Tuning a minibinder for a biotin/lipoyl attachment domain protein

A site built largely from beta strands poses a mixed chemical problem. Its exposed backbone needs hydrogen-bond partners, its hydrophobic side chains need cover from water, and its charges need either solvent or an opposite charge. Here a 73-residue minibinder faces such a site on a biotin/lipoyl attachment domain protein from Acidobacteriaceae. All structures and binding effects below come from computation, not experiment.

The target sequence is: MTIYLEMEGQQRKVRVERDAEGRIRTWLDDEPIAVDAQMLRPAVLSLIVDGRAHRVVLEEAVEETAVHVGRERIAYRLNDPRSLRSRRRSGESGDGPATLKASMPGRVVRVVHARGDSVAAGQGVLVIEAMKMQNEVKSPKDGTVAQLMVAAGDTVSAGQVLAVIE

The starting binder is: MSKEEEKPLLIAGNAGIMYEQMLKSGKKKEFEPYLDENDPDIKEAAMLPEKNAADFIFVLKDGKKFRVRIEEQ

Structure prediction before any mutation:
């Protein structure tokens, strides 16, 4: 089981496997990390990572769950973990359409995702060449390309609307 | 040991390592889990950090969903 962790634009690789004796083996960027896991009771385990003890509560859920952030209660649905991502900052709204705009004059080199395609937050939608550099225009949220205002070969101006993500 | 019990332990292990990396960095907002597209088990993962804890949401390819809460002892 491998999950990547992005930190300051750098990718870290977390790999976790179970050995033949039933113990957890873990690696960070292919370097072994000492981990000890013990089930204390159903849904509760003790996890020691790098000499630090943690209590882990793990539950299988099929319904909406609320998460407390400071003194605020944030509701989210486990069927759509993207709603949790869009509410990491309780003051941030991700419900409305997102407009992708050109940051500088350039030329559309490639359309990666067309109208009707699903995209994830941070996923490239199109590529613009400006100042002899190719720049990927990424979606700021999960959604669908509702409108695509440009095609490959088009010249664009700074601030020009390129696409709308809903 | 059943396959159902194996996945929760692997999920907890991943969450634990990610949480430790978040603590060591001191930069909770800049940590985002994302998936190896070749991983056979995980469809989506998300993290919601708190002051001395974090909540993780894992969506598996078999349709199971897990909430993992990690707290320092």
């Amino acid at each position: 089981m491998t999950i990547y962790l992005e930190m300051e634009g750098q990718q870290r690789k977390v790999r976790v496997e179970r050995d033949a004796e039933g113990r957890i083996r873990t690696w960070l960027d292919d370097e072994p990390i000492a981990v000890d896991a013990q089930m204390l009771r159903p849904a509760v385990l003790s996890l020691i990572v790098d000499g630090r003890a943690h209590r882990v509560v793990l539950e299988e859920a099929v319904e909406e769950t609320a998460v407390h952030v400071g003194r605020e209660r944030i509701a989210y649905r486990l069927n759509d973990p993207r709603s949790l991502r869009s509410r990491r900052r309780s003051g941030e709204s991700g419900d409305g359409p997102a407009t992708l705009k050109a940051s500088m004059p350039g030329r559309v080199v490639r359309v990666v995702h067309a109208r009707g395609d699903s995209v994830a937050a941070g996923q490239g939608v199109l590529v613009i060449e400006a100042m002899k550099m190719q720049n990927e225009v990424k979606s700021p949220k999960d959604g669908t390309v509702a409108q695509l205002m440009v095609a490959a070969g088009d010249t664009v101006s700074a601030g020009q609307v390129l696409a709308v993500i809903e | 040991m059943s396959k159902e019990e194996e996945k929760p332990l692997l999920i907890a292990g991943n969450a634990g390592i990610m949480y430790e990396q978040m603590l060591k960095s001191g930069k909770k907002k800049e940590f985002e889990p994302y998936l190896d597209e070749n991983d056979p088990d995980i469809k989506e993962a998300a993290m919601l950090p708190e002051k001395n804890a974090a909540d993780f949401i894992f969506v598996l390819k078999d349709g199971k969903k897990f909430r993992v809460r990690i707290e320092e002892q």

Each candidate is made from, and compared with, the best binder so far, called the working design. Substitutions are always in the binder.

What happens with G13D, M18H and K65E? In the binder's helix, Gly13 grazes target Val16 and Met18 rests on target Ile3, while Lys65 in the fourth strand shares a backbone hydrogen bond with target Ala61. The set is expected to reduce affinity. No reliable binding pose emerges, possibly because polar groups now face hydrophobic surface.

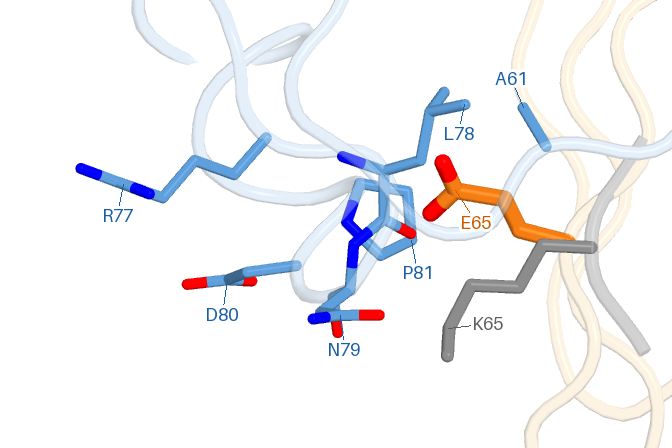
K65E is overlaid on the earlier pose near target Ala61 and Arg77 to Pro81, with the old side chain gray, the new one orange and target residues blue. Here and below, any dashes link polar atoms that lie close in one sampled model; the text goes by what most predictions agree on, which may be fewer bonds.

How do L10Y and F58W fare? Helix residue Leu10 lies against target Met1, Val16, Glu17 and Arg18, and third-strand Phe58 touches target Ile3. Affinity is expected to fall. The binder cannot be placed with confidence, and one or both larger rings may crowd the interface.

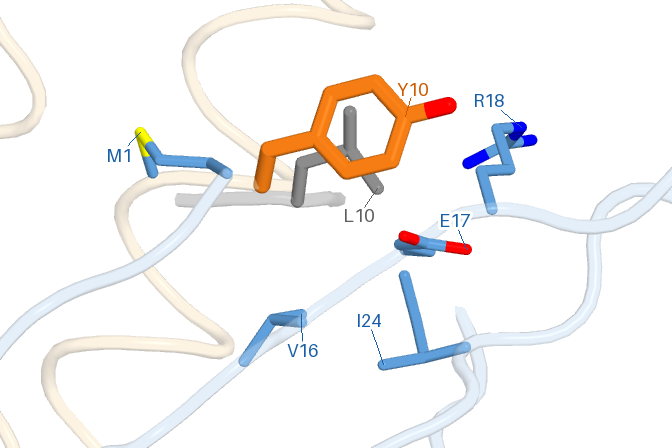
L10Y is shown with target Met1, Val16, Glu17, Arg18 and Ile24.

What about D39Q with E72Y? Loop residue Asp39 touches target Met1 and hydrogen-bonds to the backbone of target Thr2, while fourth-strand Glu72 skims target Ala53 and His54. This pair is expected to reduce affinity. The pose is uncertain, so disruption of the aspartate's hydrogen bond is only a possible cause.

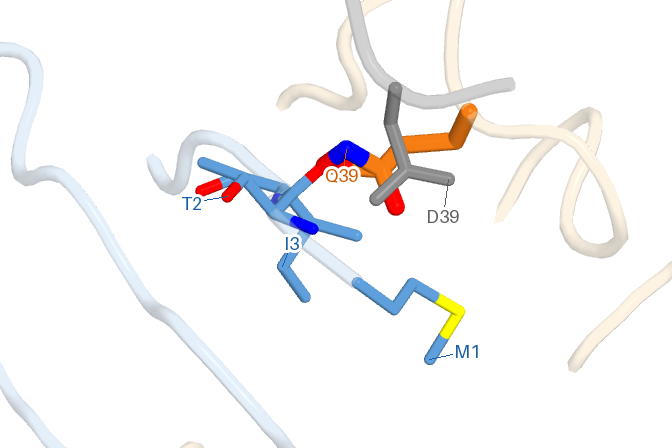
D39Q appears beside target Met1, Thr2 and Ile3.

Do E6N and D41V make a difference? Glu6 in the helix contacts target Arg18, and Asp41 in a loop only brushes target Met1. Predicted affinity is about the same, and the working design stays. Asn6 still meets that arginine and Val41 has no lasting contact, suggesting that neither negative charge is essential.

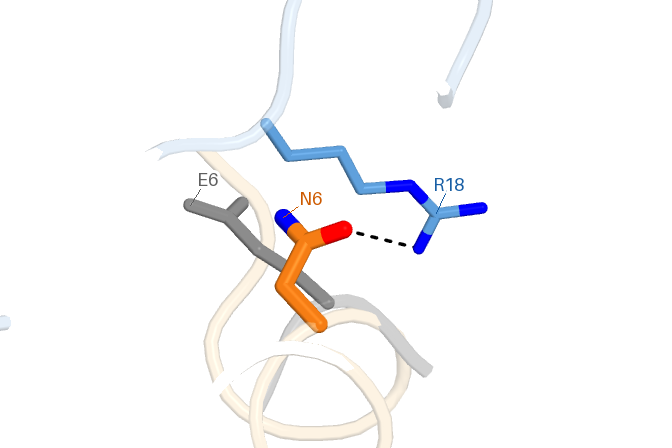
E6N is drawn next to target Arg18.

What do Y34F and L35I do in the first strand? Tyr34 pairs its backbone with target Tyr4, touches target Tyr4, Glu6 and Gln11, and hydrogen-bonds to that glutamine. Leu35 rests on target Ile3. Expected affinity is essentially unchanged, and neither substitution is kept. Phe34 loses the glutamine contact but retains the backbone pairing, and Ile35 still covers target Ile3, so the hydroxyl seems dispensable.

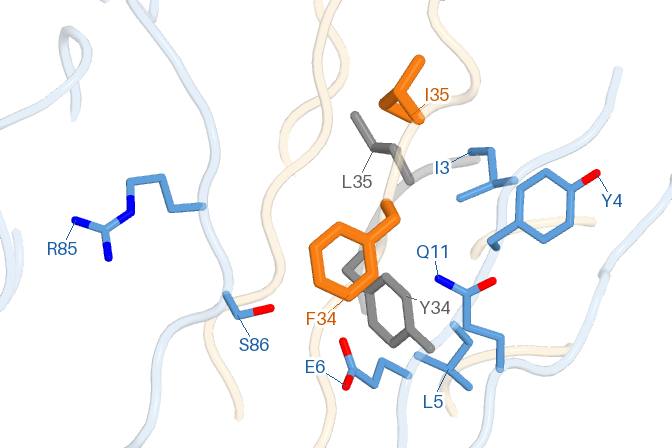
Y34F and L35I are shown with target Ile3, Tyr4, Glu6 and Gln11.

How does the second strand respond to I42M and E44K? Ile42 contacts target Met1, and Glu44 contacts target Pro81. Reduced affinity is expected. With no dependable pose, the cost of changing a hydrophobic shape cannot be separated from that of reversing a charge.

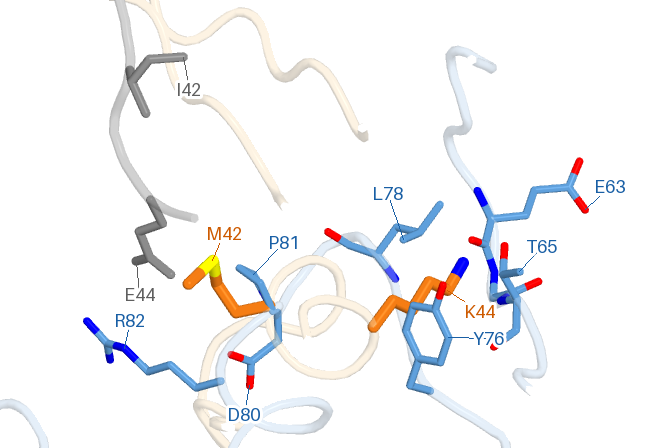
E44K and I42M are overlaid on the earlier pose, with target Glu63, Tyr76, Leu78 and Pro81 among the residues drawn.

What follows from M47L and F66R? Second-strand Met47 grazes target Arg88, while fourth-strand Phe66 lies on target Leu58 and Glu60. The pair is expected to leave affinity about level and is not retained. Leu47 makes no steady contact and Arg66 only skims target Leu58 through Ala61. Contacts gained elsewhere, including binder Leu9 with target Leu45, may offset the losses.

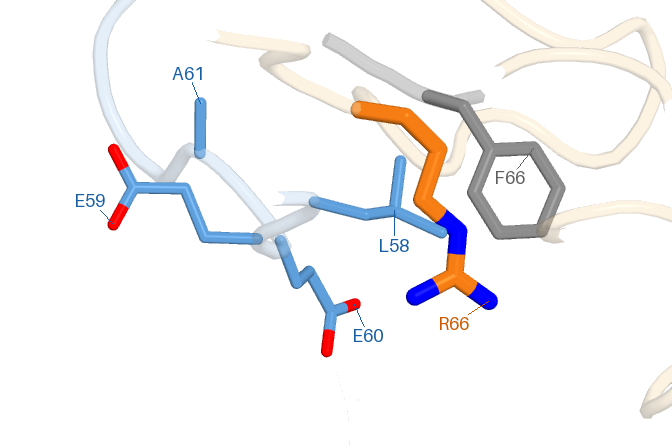
F66R is shown alongside target Leu58, Glu59, Glu60 and Ala61.

And K64Y with R69D, both in the fourth strand? Lys64 touches target Glu60, and Arg69 pairs its backbone with target Val57. Together they are expected to reduce affinity, and no clear pose is found. Removing positive charge and adding negative charge may be unfavorable along a target strand carrying Glu59 and Glu60.

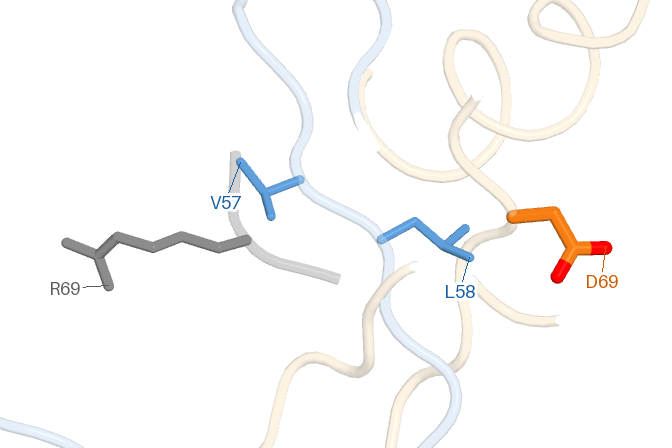
R69D is overlaid on the earlier pose beside target Val57 and Leu58.

What is the effect of M22W and I70V? Helix residue Met22 has no lasting partner on the target, while fourth-strand Ile70 sits against target His54 and Val56. This candidate is expected to enhance affinity and becomes the working design. Val70 keeps both partners, and Trp22 gains none. The pose shifts, bringing binder Leu9 onto target Arg18 and Leu45 and binder Ile17 onto target Val49, while binder Lys27 loses its salt bridge to target Glu8. The smaller valine may let the helix settle differently, though tryptophan could contribute indirectly.

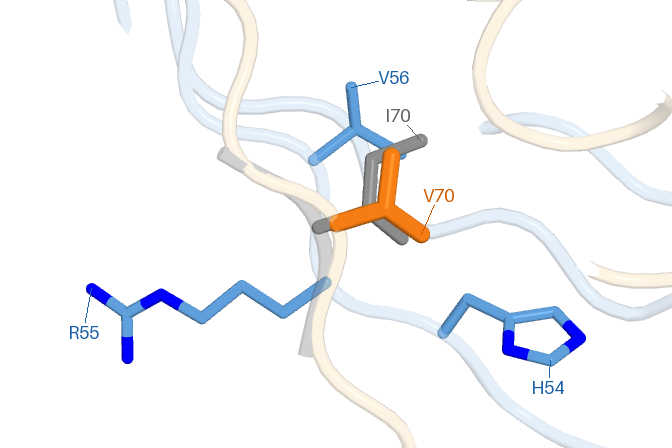
I70V is shown with target His54, Arg55 and Val56, with the old binder overlaid on the new pose.

How does the helix take L9Q and E20D? Leu9 contacts target Arg18, Ile24, Met39 and Leu45. Glu20 touches target Val49, forms a salt bridge with target Arg52 and hydrogen-bonds to target His54, close to the like charge of target Asp50. Enhanced affinity is expected, and both substitutions carry forward. Gln9 hydrogen-bonds to target Arg18 and still touches target Met39. Asp20 preserves the polar interactions and also packs against target His54, so the shorter acid may fit more snugly, although its effect is not isolated.

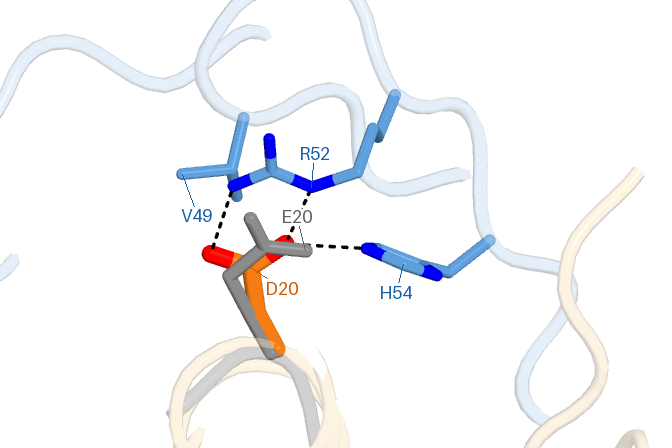
E20D appears with target Val49, Arg52 and His54, with the old binder overlaid on the new pose.

What comes of I17K and Y19L, also in the helix? Ile17 nestles among target Val14, Thr26, Ile33 and Leu47, and Tyr19 leans on target His54. The pair is expected to reduce affinity sharply. There is no trustworthy pose, but burying a lysine's charge in that largely hydrophobic patch is a plausible cause.

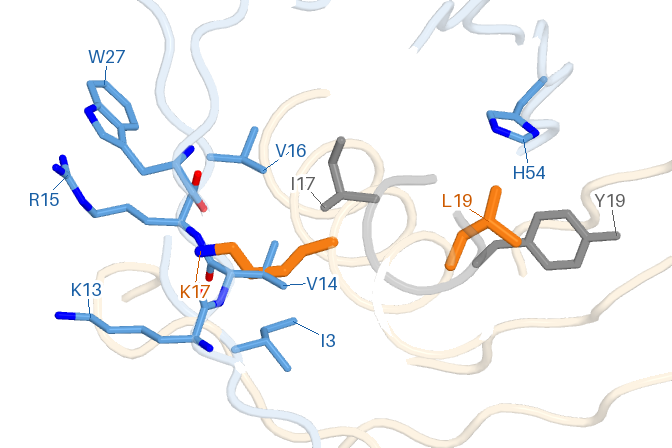
I17K and Y19L are overlaid on the earlier pose near target Val14, Val16 and His54.

Where do Q9L and E72V lead? Gln9 hydrogen-bonds to target Arg18 and touches target Met39, while Glu72 only brushes target Arg52, Ala53 and His54. They are expected to enhance affinity, and both join the working design. The restored Leu9 covers target Ile24 and Met39, and Val72 rests against target Arg52. Added nonpolar contact at either position may outweigh the lost hydrogen bond.

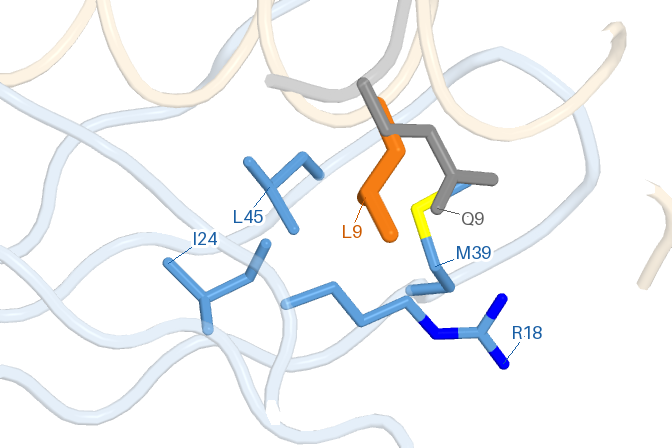
Q9L is drawn among target Arg18, Ile24, Met39 and Leu45.

What if I17Y is combined with L35Y? Ile17 still contacts target Val14, Thr26, Ile33 and Leu47, and Leu35 meets target Ile3. A large reduction in affinity is expected. No convincing pose results, perhaps because bulky, polar-tipped rings fit poorly where compact aliphatic side chains sit.

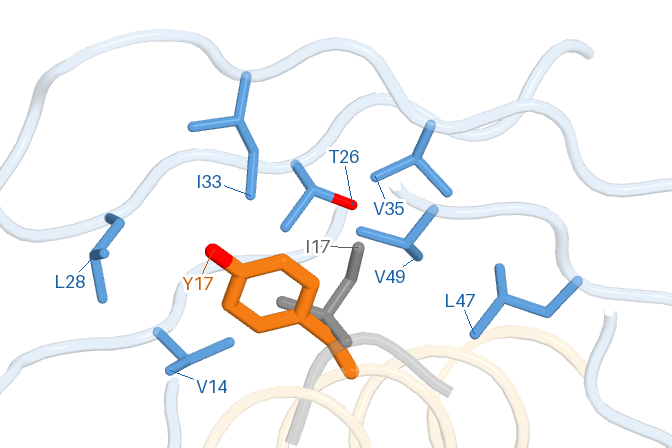
I17Y is shown amid target Val14, Thr26, Ile33 and Leu47.

How do E50Y and V68F compare with the working design? Loop residue Glu50 has no stable target contact, and fourth-strand Val68 touches target Leu58. Expected affinity drops steeply. Tyr50 finds no partner, while Phe68 reaches target Val56 as well as Leu58. The pose shifts, however, and binder Pro8 and Ile11 lose target Leu58 while binder Ala12 loses target Leu45. The larger ring may be prying the helix away.

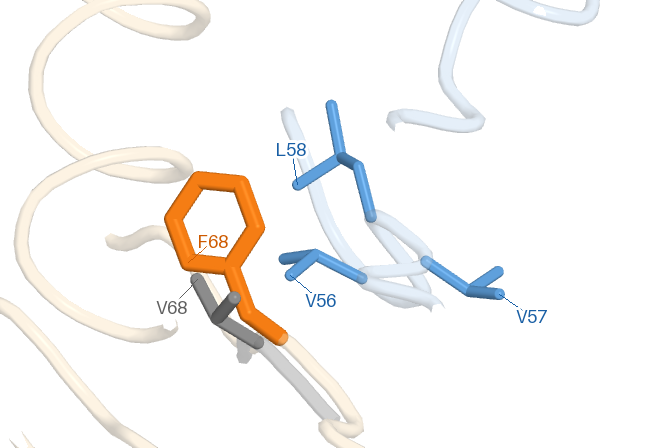
V68F appears beside target Val56, Val57 and Leu58, with the old binder overlaid on the new pose.

What do P8M, L35P and A45I do together? Helix residue Pro8 touches target Leu58, Leu35 touches target Ile3, and second-strand Ala45 grazes target Leu84. The trio is expected to enhance affinity and is carried forward. In a shifted pose, Met8 keeps the same partner, Pro35 makes only light contact, and Ile45 covers target Ile3 as binder Phe58 leaves it. Binder Asp36 gains a backbone hydrogen bond with target Thr2. Repacking and extended strand pairing may explain the gain, though no single substitution can be credited.

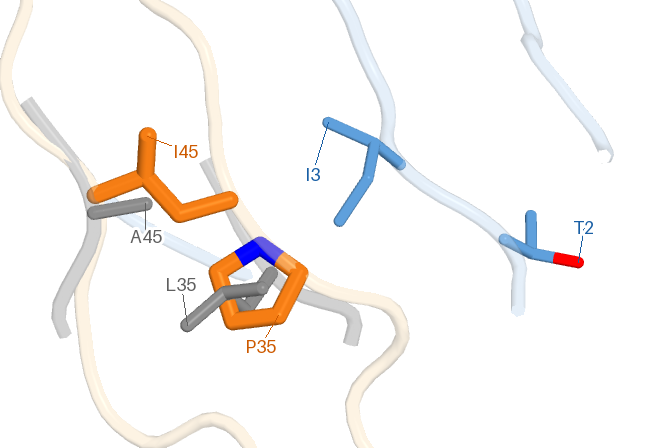
L35P and A45I are shown with target Thr2 and Ile3, with the old binder overlaid on the new pose.

What results from Q21F and P33Y? Gln21 in the helix lies against target Leu5 and Leu28, and first-strand Pro33 skims target Ile3, Tyr4 and Leu5. These substitutions are expected to reduce affinity. Phe21 adds target Met7 and Arg12 to its partners, and Tyr33 settles on target Leu5, so the new contacts do not explain the decline.

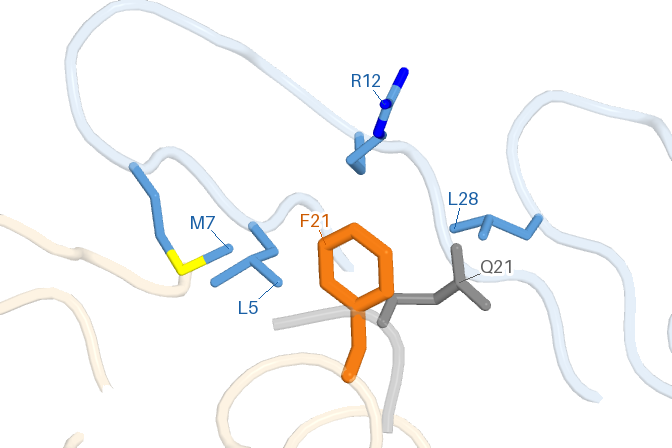
Q21F is drawn with target Leu5, Met7, Arg12 and Leu28.

What changes with E32H, I42Q and P49W? First-strand Glu32 shares a backbone hydrogen bond with target Glu6. In the second strand, Ile42 rests on target Met1, while Pro49 has no consistent partner. The trio is expected to reduce affinity greatly. The model finds no reliable pose, so the cause is uncertain, but a polar glutamine may be poor cover for target Met1.

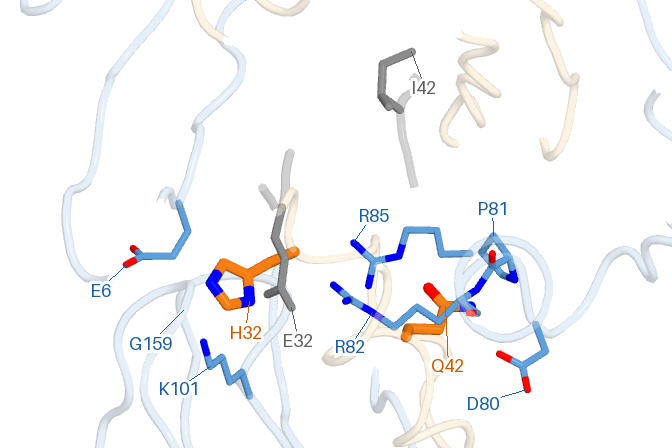
E32H and I42Q are overlaid on the earlier pose, with target Glu6, Asp80, Pro81, Arg82 and Arg85 among the residues drawn.

How does G16V fare alongside Y34F? Helix residue Gly16 lightly touches target Leu47, His54 and Val56, while Tyr34 pairs with target Tyr4 and hydrogen-bonds to target Gln11. The expectation is reduced affinity. Val16 presses on target Leu47, Val49 and His54, but binder Ile17 loses target Leu47 and binder Asp20 loses target Val49. Phe34 again gives up the glutamine bond. Since Y34F is tolerated in an earlier pairing, crowding by valine is the likelier cause.

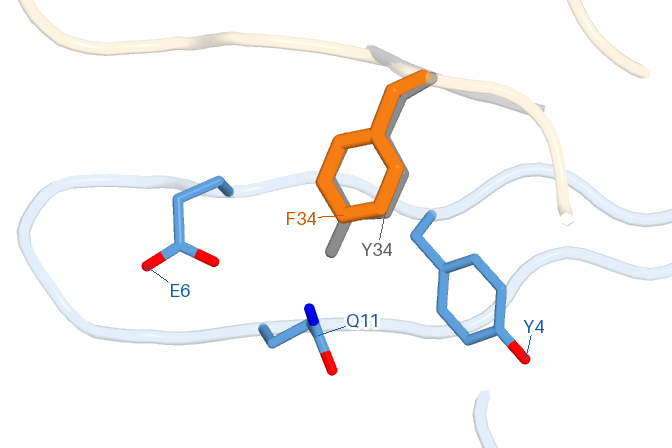
Y34F appears with target Tyr4, Glu6 and Gln11, with the old binder overlaid on the new pose.

The best design of the series carries P8M, E20D, M22W, L35P, A45I, I70V and E72V, with position 9 back at leucine. Together these substitutions are expected to enhance affinity greatly over the starting binder, and the interface is modelled with confidence.

The final binder is: MSKEEEKMLLIAGNAGIMYDQWLKSGKKKEFEPYPDENDPDIKEIAMLPEKNAADFIFVLKDGKKFRVRVEVQ

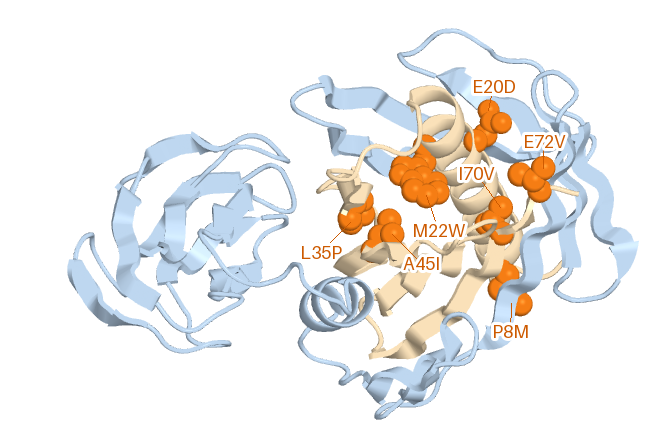
The whole final complex shows the target in pale blue and the binder in pale orange, with side chains that differ from the start as orange spheres.

For this target, the predictions favor a helix that covers the hydrophobic face of the sheet, flanked by strands that pair with its edges. Binder residues 30 to 36 run along target Thr2 to Glu8, and binder residues 65 to 73 along target Ala53 to Ala61. Between them, the favored binder has aliphatic side chains at 9, 10 and 17, a small glycine at 16, and a short acid at 20 to meet target Arg52 and His54. Isoleucines at 42 and 45 cover target Met1 and Ile3, and compact valines suit 68, 70 and 72.

The predictions argue against larger aromatic rings at binder positions 10, 17, 35 and 68, charges at 13 or 17, and added negative charge near target Glu59 and Glu60. Because every candidate combines substitutions, these preferences remain inferences, but the pattern favors side chains that fit the available space over those that simply touch more of the target.